# Mutating a minibinder against Symbiodiniaceae Pim1

The binder covers a helical stretch of Pim1 protein from Symbiodiniaceae, a surface where tryptophans, leucines and alanines lie among positively charged arginine and lysine side chains. No affinity measurements support what follows: structures and outcomes alike are computed predictions.

Target sequence: MPVVRDTYNGRTVLEGMLLPQGLEGADMEHVALMEFPDAGSAEAFLHLPEMTDLQKATVEMFETMQLQPRRTWELRWAALKLLARRRLGREPPPQLRSFSKGWNRLLAQQVAQQPAASLAALHFISLGSMDFSRARQAAAEALCEVWRCGGRLQYIASNEREAGCVELLVTRWRSPGQLLRYLRTQALDADVGEDELASAAIEHILICPQPF

Starting binder, 94 residues: NDVFNFDPVKDAAVVLQKLGKAIIKIIKTGDKKLIPVAIKLIEMEIKLIEKVKKVQESGDEFDLDDDDLEFLQAVIMSTDGDDDDIDWEPLLKR

Structure prediction before any mutation:
Amino acid sequence: MPVVRDTYNGRTVLEGMLLPQGLEGADMEHVALMEFPDAGSAEAFLHLPEMTDLQKATVEMFETMQLQPRRTWELRWAALKLLARRRLGREPPPQLRSFSKGWNRLLAQQVAQQPAASLAALHFISLGSMDFSRARQAAAEALCEVWRCGGRLQYIASNEREAGCVELLVTRWRSPGQLLRYLRTQALDADVGEDELASAAIEHILICPQPF
Amino acid sequence: NDVFNFDPVKDAAVVLQKLGKAIIKIIKTGDKKLIPVAIKLIEMEIKLIEKVKKVQESGDEFDLDDDDLEFLQAVIMSTDGDDDDIDWEPLLKR
């Protein structure tokens, strides 16, 4: 959108349509990730009449999240160190568990049906009871798994709140087959029970990149 | 270990060890189609050493661009595992 760039010095990092399609009811269909130079610019953009009208029209389905952009080199370097120190690289990160293995299996079924097109994924990593240091290490471990399956990192951001930290990774995948391989590693039946949700957890949102 | 504790000398040493291992494997293989890969590995070693020196001498931030980090990732992934058959194709394409 030209107004994002021209009026608010922002940029669109990613936008597109949520996978899967065909669900009825209150469901998110469009995702936009935008970066602004400061919180004031982001706030001013969200208060535009067009944005306010969208909020009123989609009350149950309109969600916003503000995160602090972060430079990717630190995460990339940390993940590189993890990768270099592993002997075999076959074991999953011990500190990162998926909240919904059934959900990741359903996502894999949807990706397997996609035409040959590039896809994007959002990886939301939450703390549970972990401190920031462990959450950041969990993000580096997640990137190692993305790399092993052929994805690449596009963007990162974080929200360092008192109750929990959200690390967001944005990844790009040249083929559905690569993403499918990744999702299948996330759908494996780990022996970590739900009582161990105190460790970091990861949720995935899949996007077909498209113009907004 | 806290992987976000940045010690340029220690951090670079780990990556340099992997680069050296890859170079030695190319030498042992003797396949001259891999010479361009060996050159890229040596160039990356030199670049990494120079970056570490600048951080130590000038206090600059340790900073590699995304292309350098993606190349290093590809090297480690290609040499990750046993010493048998390394898939050099991702590195030949760079």
């Amino acid at each position: 959108m030209p107004v994002v760039r021209d009026t608010y010095n922002g940029r669109t990092v990613l936008e597109g349509m949520l996978l899967p399609q065909g669900l009825e009811g209150a469901d998110m269909e469009h995702v936009a990730l935008m970066e602004f130079p400061d919180a004031g610019s982001a706030e001013a953009f969200l208060h535009l009449p067009e944005m306010t009208d969208l909020q009123k029209a989609t009350v149950e389905m309109f969600e916003t999240m503000q995160l602090q952009p972060r430079r990717t080199w630190e995460l990339r370097w940390a993940a590189l160190k993890l990768l270099a120190r592993r002997r075999l690289g076959r074991e999953p990160p011990p500190q990162l568990r998926s909240f919904s293995k059934g959900w990741n299996r359903l996502l894999a079924q949807q990706v397997a049906q996609q035409p040959a097109a590039s896809l994007a994924a959002l990886h939301f990593i939450s703390l549970g009871s972990m401190d920031f240091s462990r959450a950041r290490q969990a993000a580096a471990e997640a990137l190692c798994e993305v790399w092993r399956c052929g994805g690449r990192l596009q963007y990162i951001a974080s929200n360092e709140r008192e109750a929990g930290c959200v690390e967001l990774l944005v990844t790009r995948w040249r083929s559905p087959g690569q993403l499918l391989r990744y999702l299948r590693t996330q759908a494996l039946d780990a022996d970590v029970g739900e009582d161990e949700l105190a460790s970091a957890a990861i949720e995935h949102i899949l996007i077909c990149p498209q113009p907004f | 270990n806290d992987v976000f504790n940045f010690d340029p000398v220690k951090d670079a040493a780990v990556v340099l060890q992997k680069l050296g291992k890859a170079i030695i494997k190319i030498i042992k293989t003797g396949d001259k189609k891999l010479i361009p890969v060996a050159i890229k590995l040596i160039e990356m070693e030199i670049k990494l050493i120079e970056k570490v020196k600048k951080v130590q001498e000038s206090g600059d931030e340790f900073d590699l661009d995304d292309d350098d980090l993606e190349f290093l990732q590809a090297v480690i992934m290609s040499t990750d595992g046993d010493d048998d058959d390394i898939d050099w194709e991702p590195l030949l394409k760079r």

The target's helical stretch runs from Thr72 to Leu88, with Arg136, Trp147 and Arg148 nearby. The binder meets it with its N-terminal loop, helix 1, helix 3 and the loop leading into helix 3. Each mutant is made from the best design so far, initially the starting binder, and compared with it.

Mutant 1. Binder Met77, in helix 3, rests against target Leu83 and Arg148, and is changed to Pro. Against the starting design, the mutation is predicted to lose heavily on binding, and it is dropped. The mutant cannot be placed reliably on the target. Proline lacks both methionine's reach and a backbone NH, so it probably removes a contact while distorting the helix.

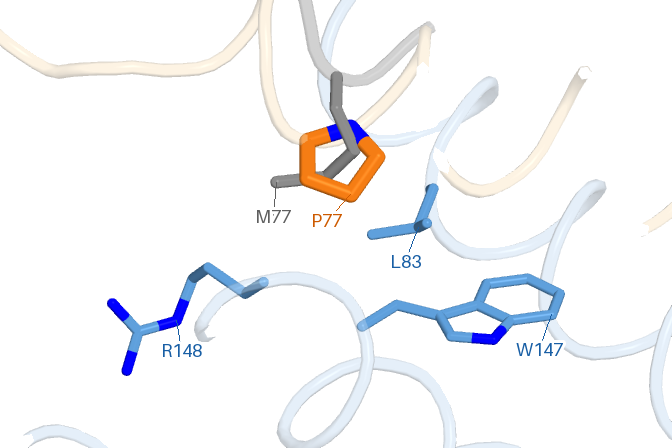
Met77 to Pro near target Leu83, Trp147 and Arg148, with the old side chain gray, the new one orange and target residues blue. Here and below, any dashes link polar atoms that lie close in one sampled model; the description keeps to bonds found in a majority of the models.

Mutant 2. Two binder loop residues change: Val3 to Tyr and Gly81 to Gln. Val3 lies against target Ala78 and Leu82, with a backbone hydrogen bond to Lys81, while Gly81 only grazes target Arg87. Predicted binding goes down, and neither mutation is kept. No dependable bound structure emerges. Tyrosine may be too bulky, or the other loop may need glycine's flexibility, but the effects cannot be separated.

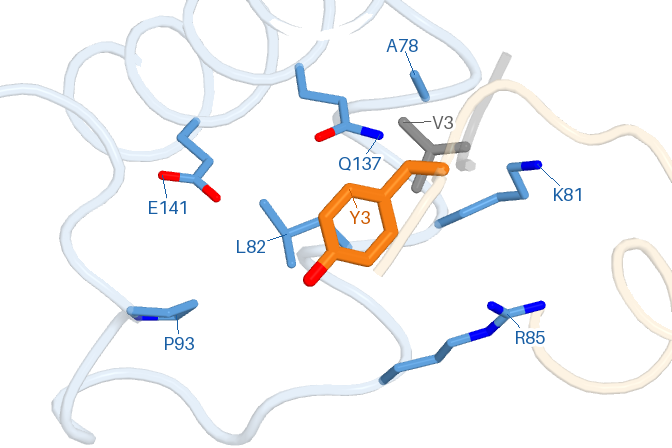
Val3 to Tyr, with target residues including Ala78, Lys81 and Leu82.

Mutant 3. In binder helix 1, Gln17 changes to Glu and Lys18 to Val. Gln17 has no lasting target contact, and Lys18 touches target Ala84. With this pair, the binder is expected to bind more tightly, and both are carried forward. Glu17 meets target Leu88 and forms a salt bridge with Arg90, while Val18 contacts Ala84, Arg87 and Leu88. Binder Val14 and Lys21 also join the interface, although helix 3 loses some contact with target Arg76 and Trp77. Less positive charge and a nonpolar side chain plausibly suit this arginine-rich end of the helix, but neither mutation can take sole credit.

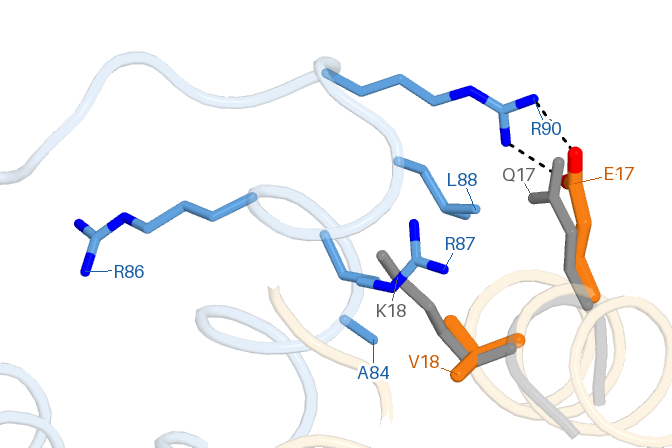
Gln17 to Glu and Lys18 to Val, with target Ala84, Arg87, Leu88 and Arg90.

Mutant 4. Binder Asp11, in helix 1, touches target Trp77 and forms a salt bridge with Lys81; it is changed to Tyr. Against the best design so far, the mutation loses badly on predicted binding, so Asp11 stays. The binder's position on the target becomes uncertain. A bulky neutral ring cannot replace the charge pair and may also crowd Trp77.

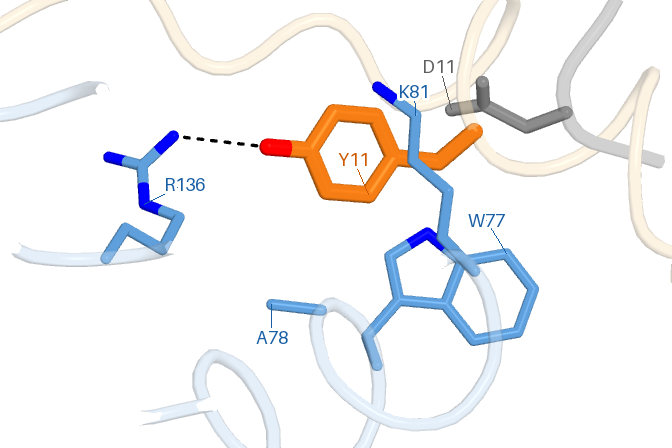
Asp11 to Tyr, with target Trp77, Ala78, Lys81 and Arg136.

Mutant 5. Binder Asp66, in helix 3, now only brushes target Thr72 and Arg76, and is changed to Asn. Computed binding goes up, and the mutation is kept. Asn66 hydrogen-bonds to both residues and lies against Arg76. Binder Phe6 gains target Trp73 and Glu74, and binder Leu69 regains Trp77, though binder Asp80 loses a salt bridge with Arg148. An amide can donate as well as accept hydrogen bonds, which may matter more here than a negative charge.

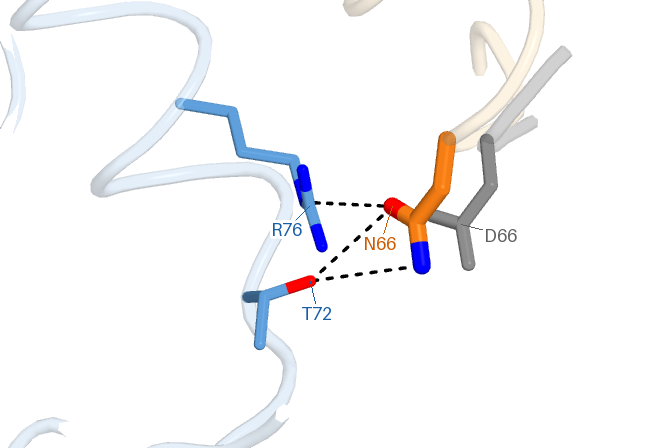
Asp66 to Asn, with target Thr72 and Arg76.

Mutant 6. Binder Asp80, in the loop after helix 3, forms a salt bridge with target Arg87 and is changed to Ser. With Ser80, the binder is expected to bind about as tightly, and the mutation is not adopted. Serine makes only glancing contact with Arg87. The lost bridge apparently adds little, perhaps because water competes for charges on a flexible loop.

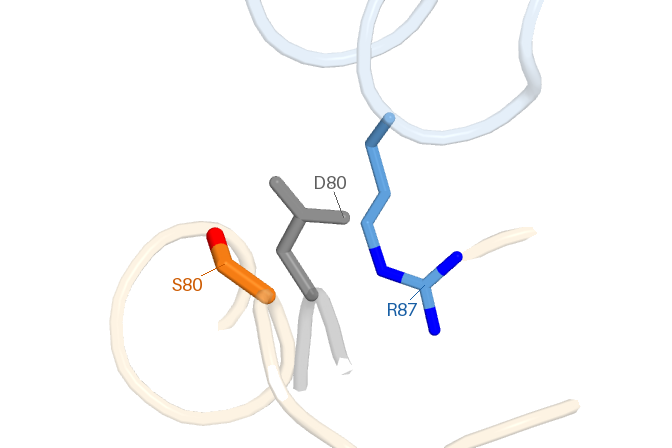
Asp80 to Ser, with target Arg87.

Mutant 7. Binder Val3, which contacts target Ala78, Leu82 and Lys81, is changed to Ala. Against the best design so far, this is a predicted loss on binding, and valine stays. Ala3 makes backbone hydrogen bonds to target Lys81 and Gln137 but no longer reaches Ala78 or Leu82. Binder Phe6 also leaves target Trp73, Glu74 and Trp77, despite gains at binder Leu48 and Leu69. Valine's branched side chain probably helps seat the whole N-terminal loop.

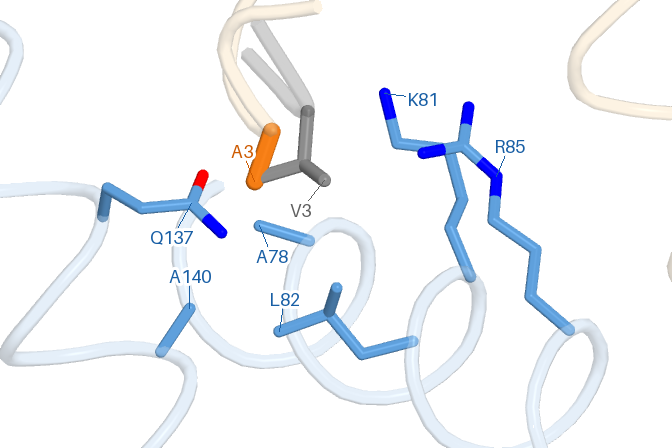
Val3 to Ala, with target residues including Ala78, Lys81, Leu82 and Gln137.

Mutant 8. Binder Asn5, in the same loop, is in marginal contact with target Lys81 and is changed to Gln. Predicted binding falls, and the mutation is discarded. Gln5 makes a backbone hydrogen bond to Lys81, while binder Phe6 loses target Glu74 and binder Ile76 loses Arg87. These small shifts do not clearly explain the result.

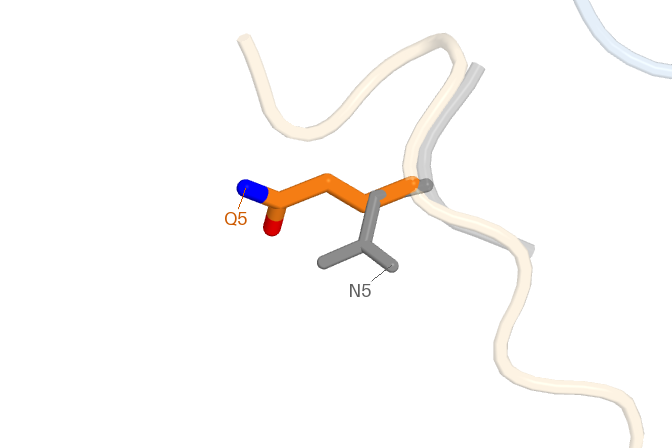
Asn5 to Gln, with no target residue close enough to be drawn.

Mutant 9. Binder Leu69, in helix 3, sits against target Trp73, Arg76 and Trp77, and is changed to Phe. With Phe69, the binder is expected to bind more tightly, and this becomes the best design so far. The ring keeps all three contacts and adds target Leu80. Binder Val15 reaches Leu80 too, Leu48 meets target Trp77, and Asn5 gains a backbone hydrogen bond to Lys81, while binder Asp11 leaves Trp77. A broad aromatic face probably fits the two tryptophans better than leucine does.

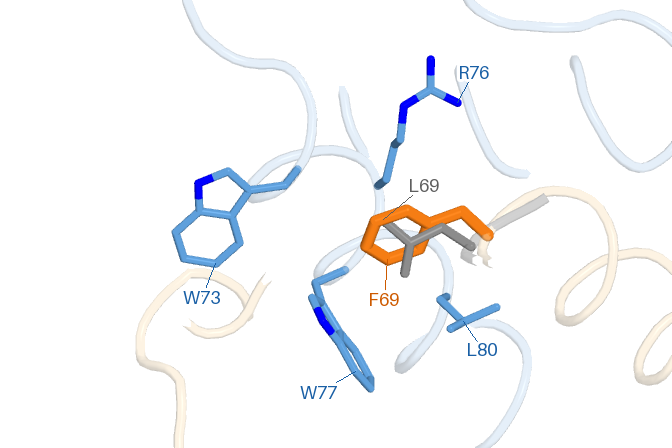
Leu69 to Phe, with target Trp73, Arg76, Trp77 and Leu80.

Mutant 10. Binder Phe62, in the loop before helix 3, contacts target Trp73 and Trp77, with a backbone hydrogen bond to the latter. It is changed to Met. Against the best design so far, the mutation roughly ties on predicted binding, and Phe62 stays. Met62 preserves all these interactions, suggesting that this position needs a sizeable hydrophobic side chain but not necessarily a ring.

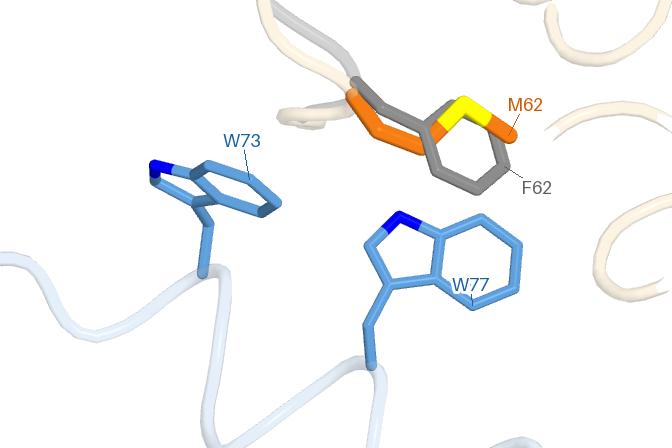
Phe62 to Met, with target Trp73 and Trp77.

Mutant 11. Binder Leu64, a loop residue touching target Trp77, changes to Val, and binder Leu72, touching target Leu80 from helix 3, changes to Trp. Modelled binding goes down, and both leucines stay. Val64 has no persistent target contact, and the larger Trp72 still meets only Leu80. Binder Phe62 loses its hydrogen bond to target Trp77, and binder Asp63 leaves Trp73. The shorter valine may loosen the loop, or the tryptophan may crowd the interface.

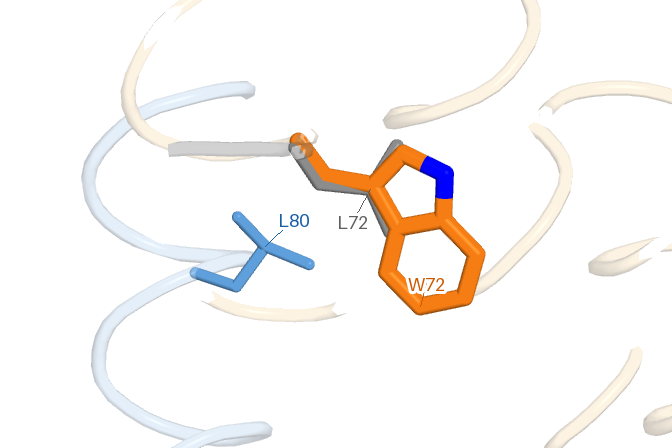
Leu72 to Trp, with target Leu80.

Mutant 12. Binder Ala12, in helix 1, just skims target Trp77 and is changed to Asn. With Asn12, the binder is expected to bind much less tightly, and the mutation is dropped. Asn12 lies against Trp77, but binder Phe62 loses both that hydrogen bond and its contact with target Trp73, and binder Phe4 loses Glu74. Binder Glu70 gains a salt bridge with target Arg152. A larger, polar side chain probably disturbs the fit around Trp77, and asparagine also favors helices less than alanine.

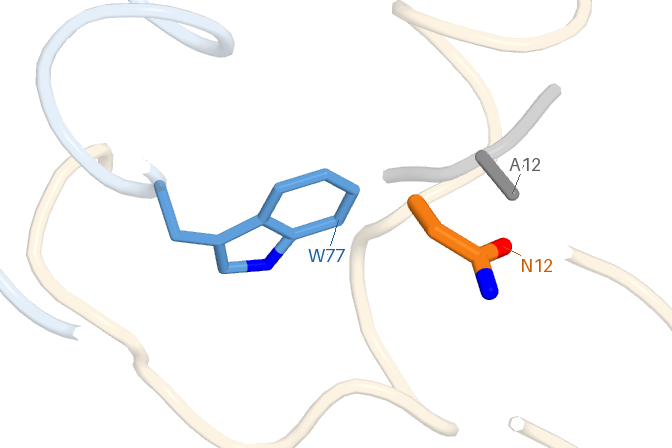
Ala12 to Asn, with target Trp77.

Mutant 13. Binder Val15 changes to Tyr and Phe69 back to Leu. Val15 touches target Trp77 and Leu80 from helix 1, and Phe69 touches those two plus Trp73 and Arg76. Against the best design so far, the pair is predicted to lose heavily on binding, and neither is kept. Tyr15 adds target Lys81 and Ala84, but Leu69 retains only Arg76 and Trp77, and binder Phe6, Val14 and Val18 each lose a contact. Mutant 9 implies that Leu69 explains part of the fall; tyrosine may add to it by wedging helix 1 away.

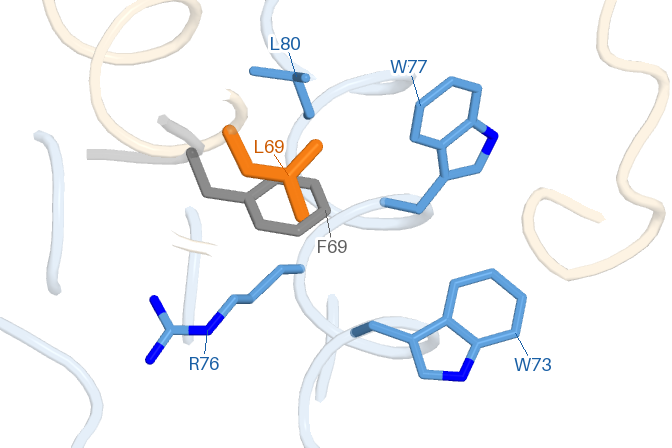
Phe69 to Leu, with target Trp73, Arg76, Trp77 and Leu80.

Mutant 14. Binder Val3, beside target Ala78 and Leu82, changes to Asp, and binder Phe69, beside the two target tryptophans, changes to Met. Predicted binding drops sharply, and both are discarded. Asp3 forms a salt bridge with target Arg85 but gives up valine's nonpolar contacts, and binder Phe4 shifts from Glu74, Leu75 and Ala78 to Gln137. Met69 loses target Trp73. Either mutation could be responsible, but the new bridge seems insufficient to replace the lost packing.

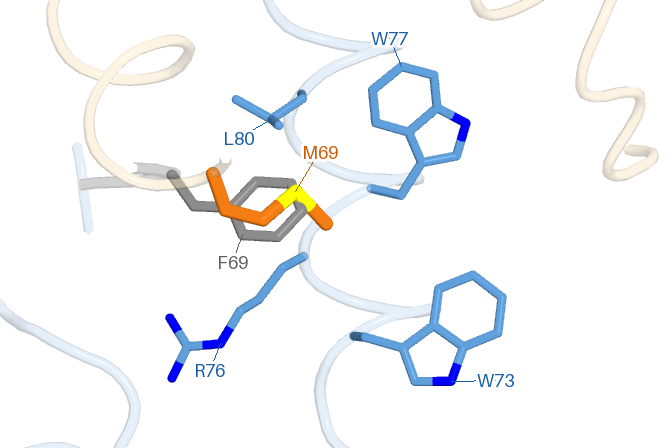
Phe69 to Met, with target Trp73, Arg76, Trp77 and Leu80.

Mutant 15. Binder Phe69, touching target Trp73, Arg76, Trp77 and Leu80, is changed to Tyr. With Tyr69, the binder is expected to bind about as tightly, so Phe69 stays. Tyrosine keeps every contact except Leu80, which suggests that the aromatic ring matters more than that particular contact.

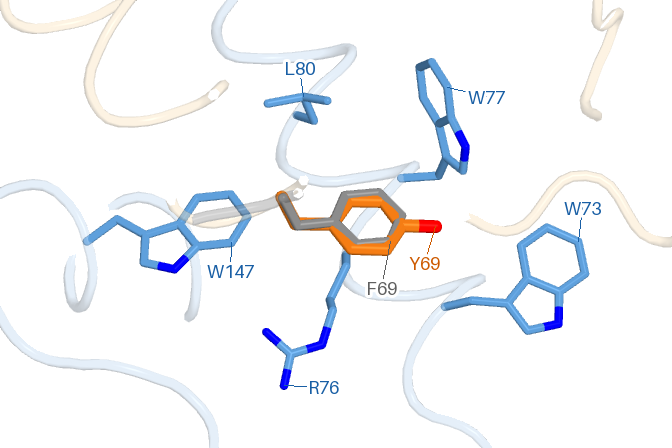
Phe69 to Tyr, with target Trp73, Arg76, Trp77, Leu80 and Trp147.

The best design overall is mutant 9, carrying Gln17 to Glu, Lys18 to Val, Asp66 to Asn and Leu69 to Phe. It is predicted to bind far better than the starting design, and its interface is modelled with confidence.

Final binder: NDVFNFDPVKDAAVVLEVLGKAIIKIIKTGDKKLIPVAIKLIEMEIKLIEKVKKVQESGDEFDLDNDDFEFLQAVIMSTDGDDDDIDWEPLLKR

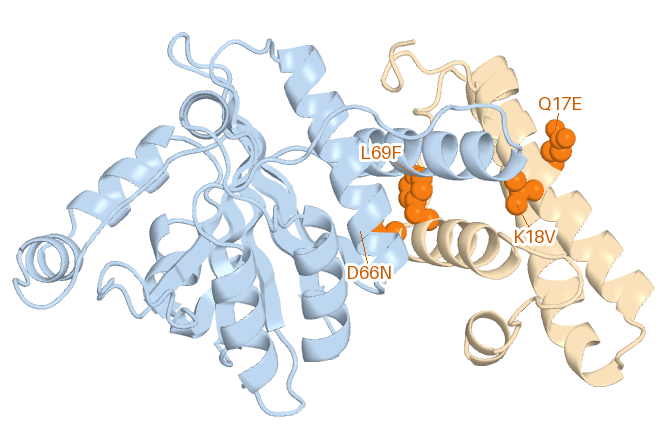
The final complex, with the target pale blue, the binder pale orange and side chains that differ from the start as orange spheres.

For this target, the predictions favor hydrophobic cover over Trp73, Trp77 and Leu80. On the binder, that means Phe or Tyr at 69 and Phe or Met at 62, supported by Phe6, Val15, Leu64 and Leu72, with a small Ala at 12. Val3 and Phe4 hold the N-terminal loop against target Ala78 and its neighbors, while binder Ile76 and Met77 cover target Leu83 and Arg148, respectively.

Around this core, the predictions favor well-placed polar partners: binder Asp11 for target Lys81, neutral Asn66 for target Arg76, and the Glu17 and Val18 pair for the region from target Ala84 to Arg90. Binder Asp80's salt bridge appears dispensable.

They disfavor Pro at binder position 77, Tyr at 11, Asn at 12, Ala at 3 and Gln at 5. Bulky rings at 3, 15 and 72, Asp at 3, Val at 64, Met at 69 and Gln at 81 also warrant caution, though each appears only alongside another mutation.